The starting design is a 75-residue minibinder whose two helices lie along two helices of its target, a histidine kinase from Actinomadura.

Target sequence: MAYPSPEPGRARSEDGAGGRPDPATVHAAAREVARQLSADPHRVAHELADQITHRLFAVSLELHGALARIHDPHAAQRVHTALAGLDDTLTELRHVIFDLHATPGGPG

Starting design: LERLKRQVRRFAALHEKALRKTKRAIVILHATGVISEEEFRRYEARLRGMRREVRRRVKEIKREIEEAEAAEAAA

In silico complex, binder last:
């Protein structure tokens, strides 16, 4: 009794035709990704500070300049209040970014 | 990673709050005639671009964190 010569199922296997990573390689890659994410999030926070918070701060300075040209005192007060709140929020943003940079030496 | 996710979420929330306060100020400046309609629309476009950029970047960071969490769980 003979069976068919080739076994199609054998193809999954013996000569390394499948490029399956071994567990040690997967673990090393996972550790490397986790390490880079710790560094990458701090770099991303720095980029956000440079590009996005700086852009908001630039707009804030432009609007402070415009505030000086408002003649209606009620409108001037409303703009001043909004800009003061913006400045406080930008300060909070800087603290968050600083915490990301200062990283994790703190107690948490 | 959980602390980092929390800090990123707080940054996004504070940035959105700042955009709202900035929008309020430019609306008042436009209503008083201090900035033109063209300047107002340019400020609006700048704020929309900033919002879009923050949303994109936060999404990217969250995806990378989720991948790292999955890799650690598999290890």
């Amino acid at each position: 009794m003979a069976y068919p010569s080739p076994e199609p199922g054998r193809a999954r296997s013996e000569d390394g035709a499948g490029g399956r990573p071994d567990p040690a390689t997967v673990h090393a890659a996972a550790r490397e990704v986790a390490r880079q994410l710790s560094a990458d999030p701090h770099r991303v926070a720095h980029e956000l500070a440079d590009q996005i918070t700086h852009r908001l701060f630039a707009v804030s300075l432009e609007l402070h300049g415009a505030l000086a040209r408002i003649h209606d005192p009620h409108a001037a007060q409303r703009v001043h209040t909004a800009l003061a709140g913006l400045d406080d929020t930008l300060t909070e943003l800087r603290h968050v970014i600083f915490d990301l940079h200062a990283t994790p030496g703190g107690p948490g | 990673l959980e602390r980092l996710k929390r800090q990123v979420r707080r940054f996004a929330a504070l940035h959105e709050k700042a955009l709202r306060k900035t929008k309020r100020a430019i609306v008042i400046l436009h209503a008083t005639g201090v900035i033109s309609e063209e300047e107002f629309r340019r400020y609006e476009a700048r704020l929309r671009g900033m919002r879009r950029e923050v949303r994109r970047r936060v999404k990217e960071i969250k995806r990378e964190i989720e991948e790292a969490e999955a890799a650690e769980a598999a290890a």

The binder's first helix follows the target from Leu100 back to Arg78, and its connecting loop rests against target Ala66, Arg69 and Ile70. Its second helix then runs from target Glu62 to Val44. All structures and binding effects described here are inferred by computation, not measured.

## Trial 1

Problem: Binder Ala25 sits against target Leu83. What does swapping alanine 25 to methionine do?

Solution: The swap is predicted to be strongly deleterious, and no reliable complex emerges. There is probably too little room for a long side chain.

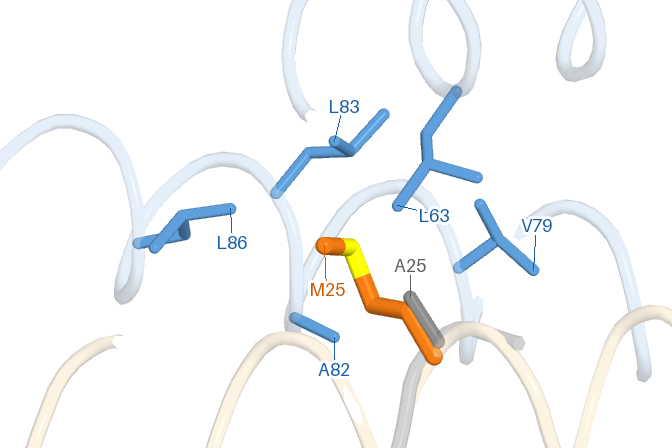
Alanine 25 (gray) to methionine (orange), with target residues in blue, including Val79, Leu83 and Leu86. Here and below, any dashes link polar atoms that lie close in one sampled model; only those that persist from model to model count as bonds in the text.

## Trial 2

Problem: Binder Lys21 lies over target Gly85 and Leu86. How does lysine 21 to asparagine fare?

Solution: The variant is predicted to bind far more tightly and becomes the running best, so Asn21 carries forward. It keeps both contacts, while binder Phe11 loses target Ile97. A short, neutral side chain may suit this close approach better than a long, charged one.

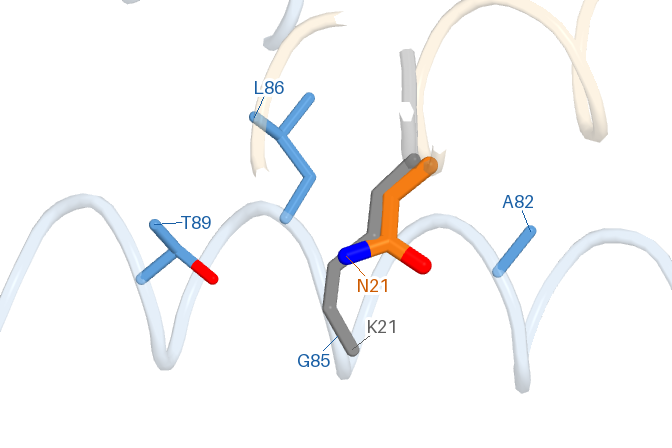
Lysine 21 to asparagine, beside target Gly85, Leu86 and Thr89.

## Trial 3

Problem: Binder Phe11 now touches target Ile52 and Leu93. What follows from phenylalanine 11 to arginine?

Solution: Binding is predicted to be much weaker, and the binder cannot be placed with confidence. Burying a charge among these nonpolar residues is probably costly.

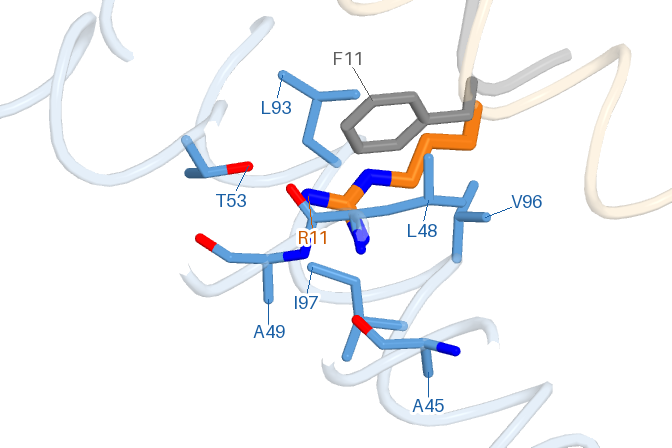
Phenylalanine 11 to arginine, overlaid on the earlier pose near target Leu48, Ala49 and Leu93.

## Trial 4

Problem: Binder Tyr43 rests on target Val59, Glu62 and Leu63, and hydrogen-bonds to Glu62. What is the effect of tyrosine 43 to methionine?

Solution: This is predicted to be highly deleterious. Met43 retains only target Leu63, which binder Leu29 no longer reaches. Methionine apparently cannot replace the broad ring and its hydroxyl.

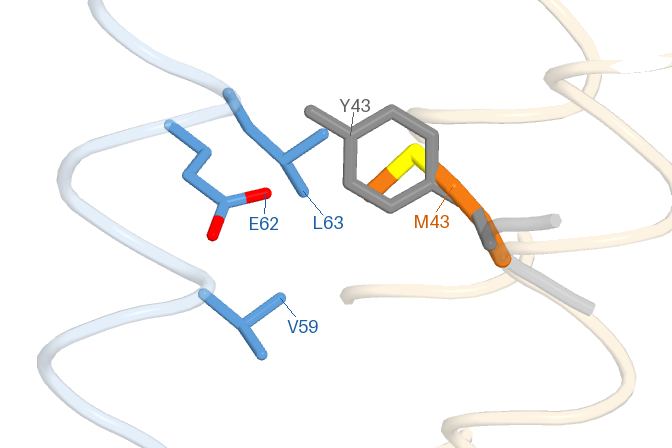
Tyrosine 43 to methionine, with target Val59, Glu62 and Leu63.

## Trial 5

Problem: Binder Val8 has no consistent contact with the target. Does valine 8 to serine matter?

Solution: The variant is predicted to bind more weakly. Ser8 also lacks a steady partner. Binder Phe11 gains target Val96 and Ile97, binder Glu64 gains target Leu37, and binder Ile61 loses target Leu48. These shifts do not clearly explain the result.

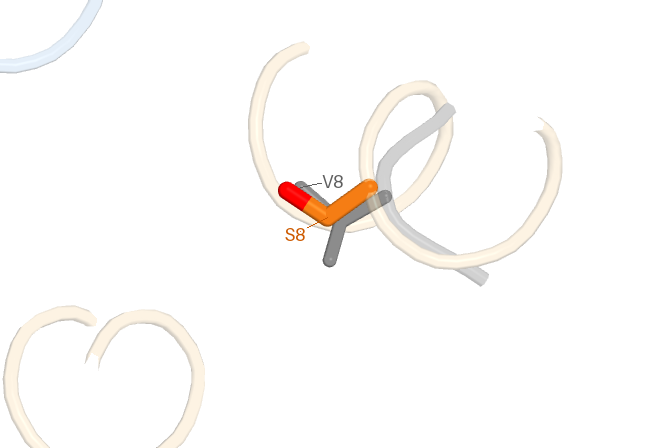
Valine 8 to serine, with the old binder overlaid on the new pose and no target residue close enough to draw.

## Trial 6

Problem: Binder Tyr43 hydrogen-bonds to the acidic target Glu62, beside Val59 and Leu63. What happens with tyrosine 43 to arginine?

Solution: Much weaker binding is predicted. The binder shifts, leaving Arg43 just grazing target Asp99, and binder Gln7, Arg10 and Phe11 lose target Leu100, Val96 and Ile52, respectively. A complementary charge seems a poor substitute for aromatic packing.

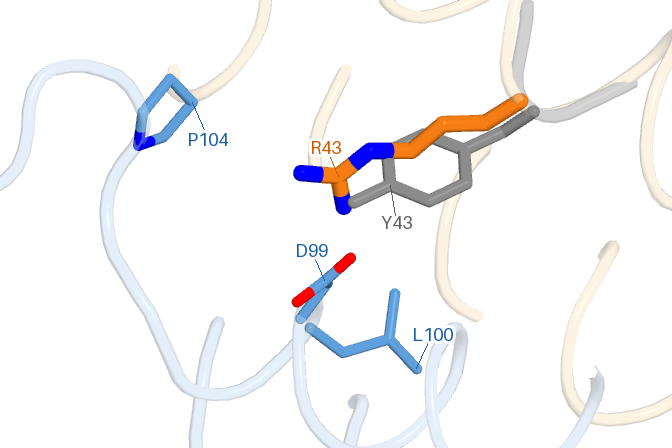
Tyrosine 43 to arginine, with the two binders overlaid near target Asp99, Leu100 and Pro104.

## Trial 7

Problem: With binder Tyr43 still on target Val59, Glu62 and Leu63, how does tyrosine 43 to lysine compare with the running best?

Solution: It is predicted to be severely deleterious, with no dependable placement. A flexible, charged chain probably covers the two nonpolar residues poorly.

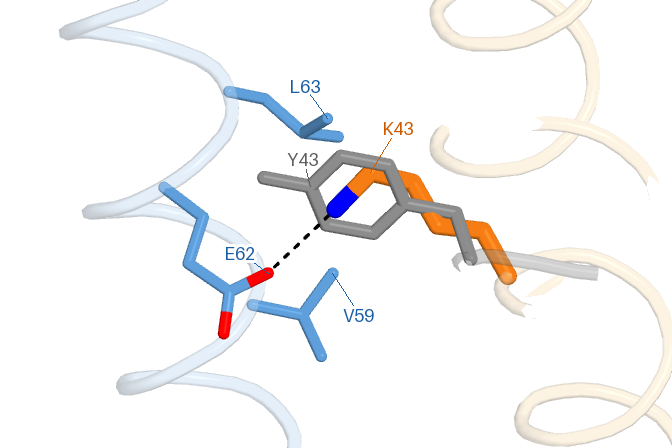
Tyrosine 43 to lysine, near target Val59, Glu62 and Leu63.

## Trial 8

Problem: Binder Ile26 leans on target Leu63. What does isoleucine 26 to glutamine do?

Solution: The variant is predicted to bind far more weakly, and its position on the target is uncertain. A polar amide is likely a poor partner for the leucine.

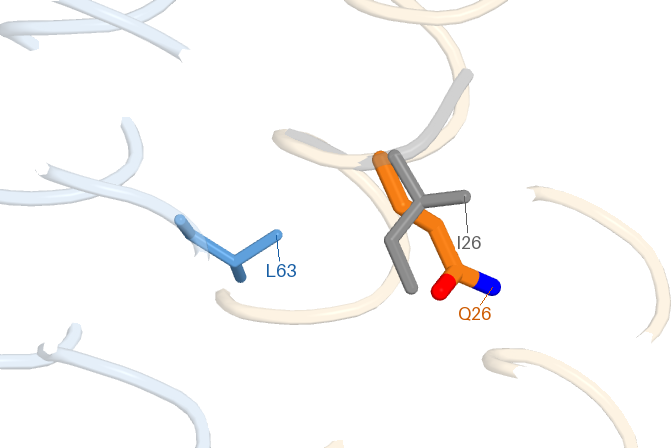
Isoleucine 26 to glutamine, beside target Leu63.

## Trial 9

Problem: The ring of binder Tyr43 spans target Val59, Glu62 and Leu63. What comes of tyrosine 43 to alanine?

Solution: The swap is predicted to be deleterious, though less so than the earlier ones here. Ala43 makes no steady contact, binder Ile26 and Leu29 lose target Leu63, and binder Ala25 loses target Leu83. The ring may help seat its neighbors, but the contacts do not explain the milder penalty.

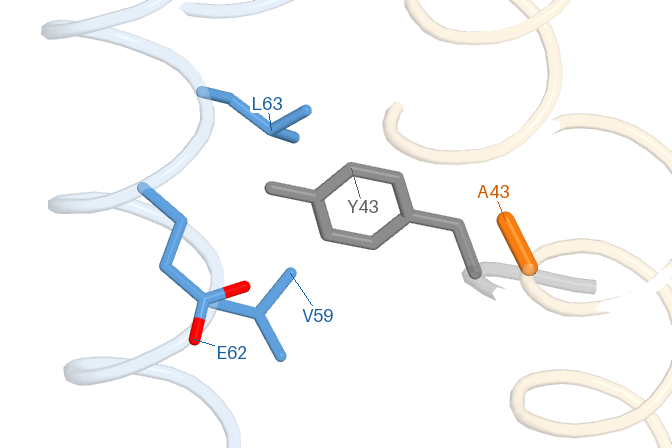
Tyrosine 43 to alanine, with target Val59, Glu62 and Leu63.

## Trial 10

Problem: Binder Leu14 nestles against target Thr89, Glu92 and Leu93. How does leucine 14 to arginine fare?

Solution: It is predicted to be strongly deleterious, yielding no trustworthy complex. Despite the nearby glutamate, this site probably depends on leucine's nonpolar shape.

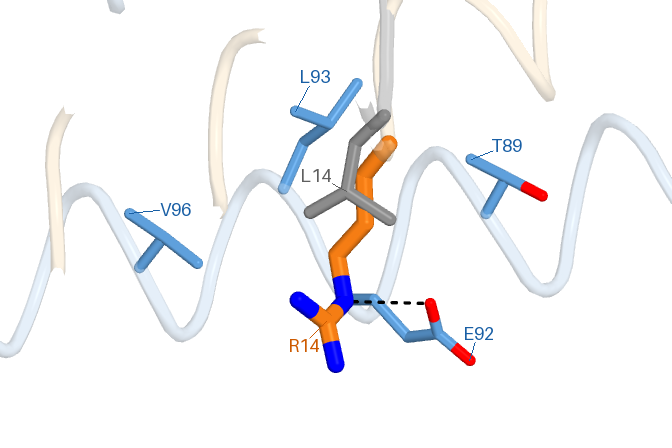
Leucine 14 to arginine, near target Thr89, Glu92 and Leu93.

## Trial 11

Problem: Binder Ala18 contacts target Thr89. What is the effect of alanine 18 to valine?

Solution: Far weaker binding is predicted, without a reliable arrangement of the chains. The helices may approach too closely to admit a branched side chain.

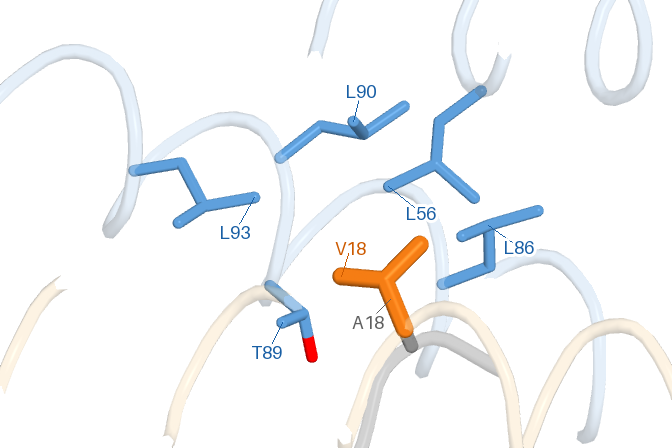
Alanine 18 to valine, overlaid on the earlier pose near target Leu86, Thr89 and Leu90.

## Trial 12

Problem: Binder His15 meets target Ile52 and Leu56. What follows from histidine 15 to asparagine?

Solution: The variant is predicted to bind much more weakly and cannot be confidently positioned. A small polar amide probably offers little to this hydrophobic patch.

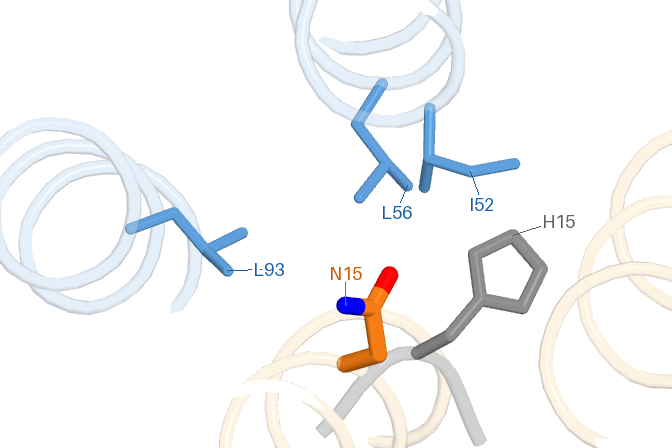
Histidine 15 to asparagine, with target Ile52, Leu56 and Leu93.

## Trial 13

Problem: Binder Met50 lies against target Arg55 and Leu56. What happens with methionine 50 to isoleucine?

Solution: The swap is predicted to be highly deleterious. The binder moves, and Ile50 keeps only target Arg55. Isoleucine may lack the reach and flexibility needed here.

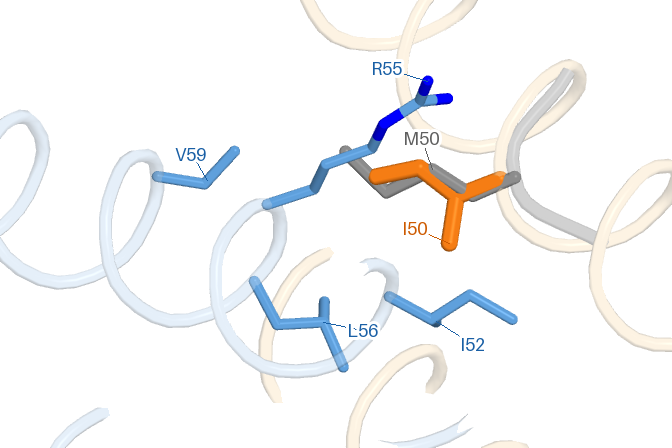
Methionine 50 to isoleucine, near target Ile52, Arg55 and Leu56.

## Trial 14

Problem: Binder Leu19 only brushes target Leu56. Does leucine 19 to valine make a difference?

Solution: Weaker binding is predicted, and Val19 has no lasting target contact. Its shorter reach or lower tendency to form helices could be responsible.

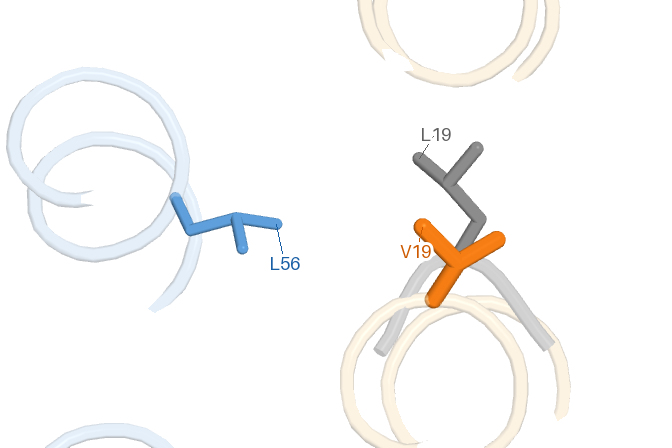
Leucine 19 to valine, beside target Leu56.

## Trial 15

Problem: Binder Arg46 forms a salt bridge with target Glu62. What does arginine 46 to proline do?

Solution: This is predicted to be severely deleterious, leaving the bound structure uncertain. Proline cannot form the salt bridge and probably also distorts the second helix.

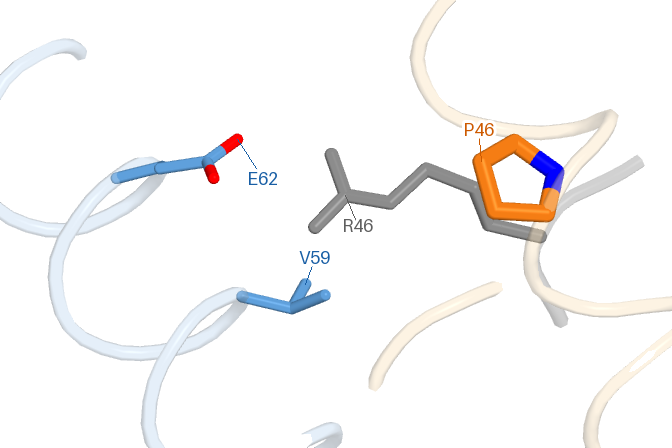
Arginine 46 to proline, overlaid on the earlier pose near target Val59 and Glu62.

## Trial 16

Problem: Binder Leu14 touches target Thr89, Glu92 and Leu93. What comes of leucine 14 to methionine?

Solution: The variant is predicted to bind far more weakly. Met14 keeps target Glu92 and Leu93 but loses Thr89, which now hydrogen-bonds to binder Asn21. Binder Thr32 also gains target Ala75. Leucine's branched shape seems to matter beyond its hydrophobicity.

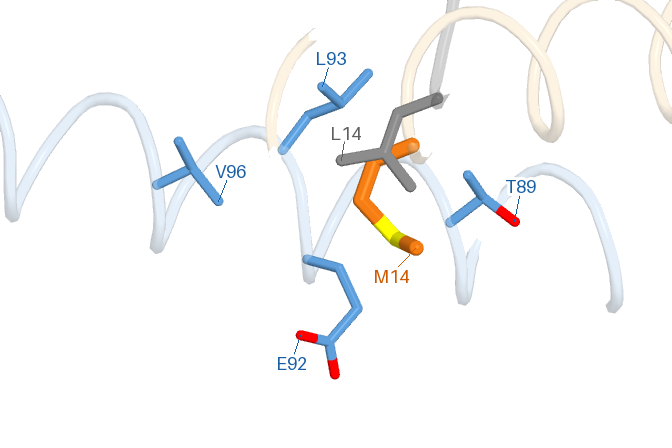
Leucine 14 to methionine, with target Thr89, Glu92 and Leu93.

## Trial 17

Problem: Binder Ala18 rests on target Thr89. How does alanine 18 to leucine fare?

Solution: The swap is predicted to be strongly deleterious, and no convincing complex results. As with valine, crowding is the likely cause.

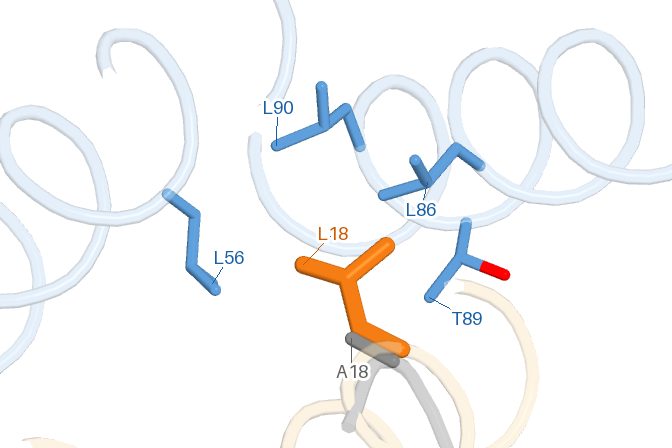
Alanine 18 to leucine, near target Leu56, Leu86 and Thr89.

## Trial 18

Problem: Binder His15 sits against target Ile52 and Leu56. What is the effect of histidine 15 to isoleucine?

Solution: The swap is predicted to be strongly beneficial and joins Asn21 in the running best. Ile15 touches target Ile52 and Leu93. Binder Met50 gains target Ile52 and binder Ile65 gains target Pro41, while binder Ile61 loses target Leu48. A nonpolar side chain bridging both target helices probably suits this patch, which also fits the poor showing of asparagine here.

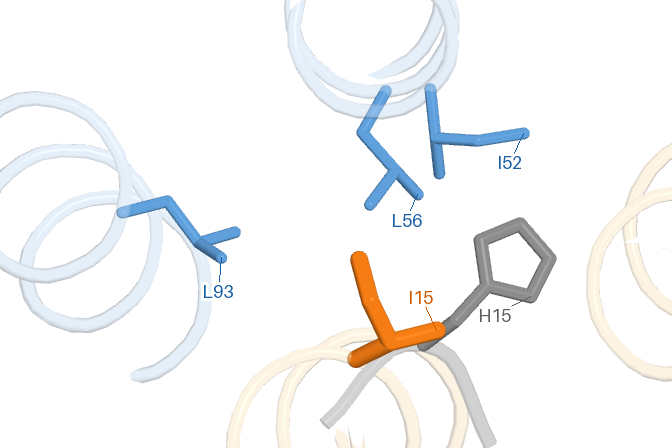
Histidine 15 to isoleucine, with target Ile52, Leu56 and Leu93.

## Trial 19

Problem: In the running best, binder Val8 grazes target Ala45. What happens with valine 8 to leucine?

Solution: Much weaker binding is predicted. Leu8 still only skims target Ala45, while binder Phe11 loses target Ile52 and binder Ile28 loses target Ala75. Since serine was also unfavorable, valine may support the fit indirectly, though its own contacts do not show how.

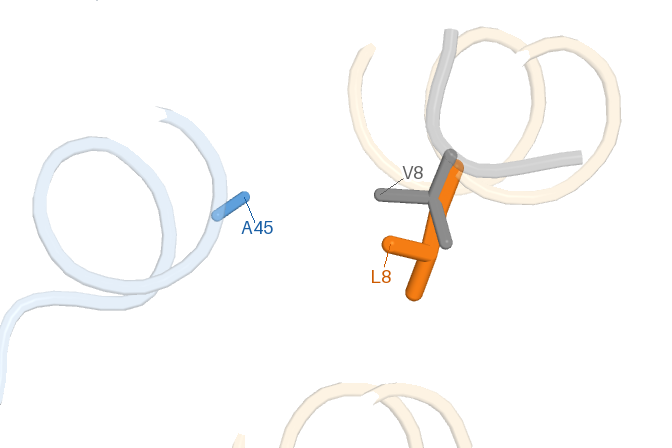
Valine 8 to leucine, beside target Ala45.

## The overall best

The best design in the series carries lysine 21 to asparagine and histidine 15 to isoleucine. It is predicted to bind far more tightly than the starting design, with a confidently modelled interface.

Final design: LERLKRQVRRFAALIEKALRNTKRAIVILHATGVISEEEFRRYEARLRGMRREVRRRVKEIKREIEEAEAAEAAA

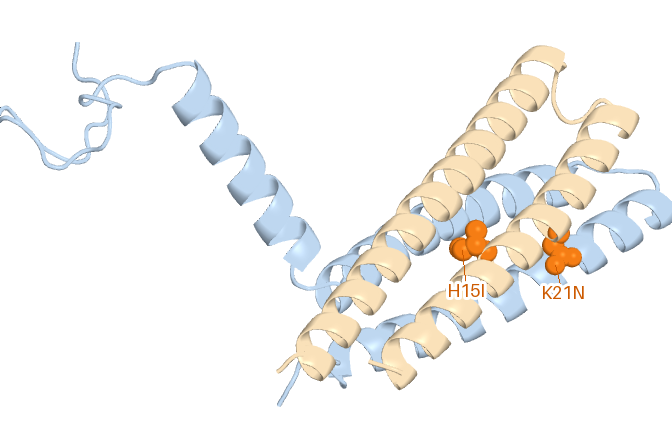
The whole complex, with the target pale blue, the binder pale orange, and binder Ile15 and Asn21 as orange spheres.

The predictions favor a hydrophobic core in which binder Phe11, Leu14 and Ile15 cover the area around target Ile52 and Leu93, with the flexible binder Met50 alongside. Around target Leu63, they favor nonpolar Ile26 and aromatic Tyr43 on the binder. Target Glu62 takes a hydrogen bond from that tyrosine and a salt bridge from binder Arg46. Along the target stretch from Leu83 to Thr89, small side chains fare best: alanine at binder positions 18 and 25, and neutral asparagine at 21.

The predictions argue against polar or charged groups at binder positions 11, 14, 15 and 26, added bulk at 18 and 25, loss of the tyrosine at 43, and proline at 46. Even conservative nonpolar swaps at 8, 14, 19 and 50 are predicted to weaken binding, so this target appears to want closely matched shape as well as hydrophobic cover.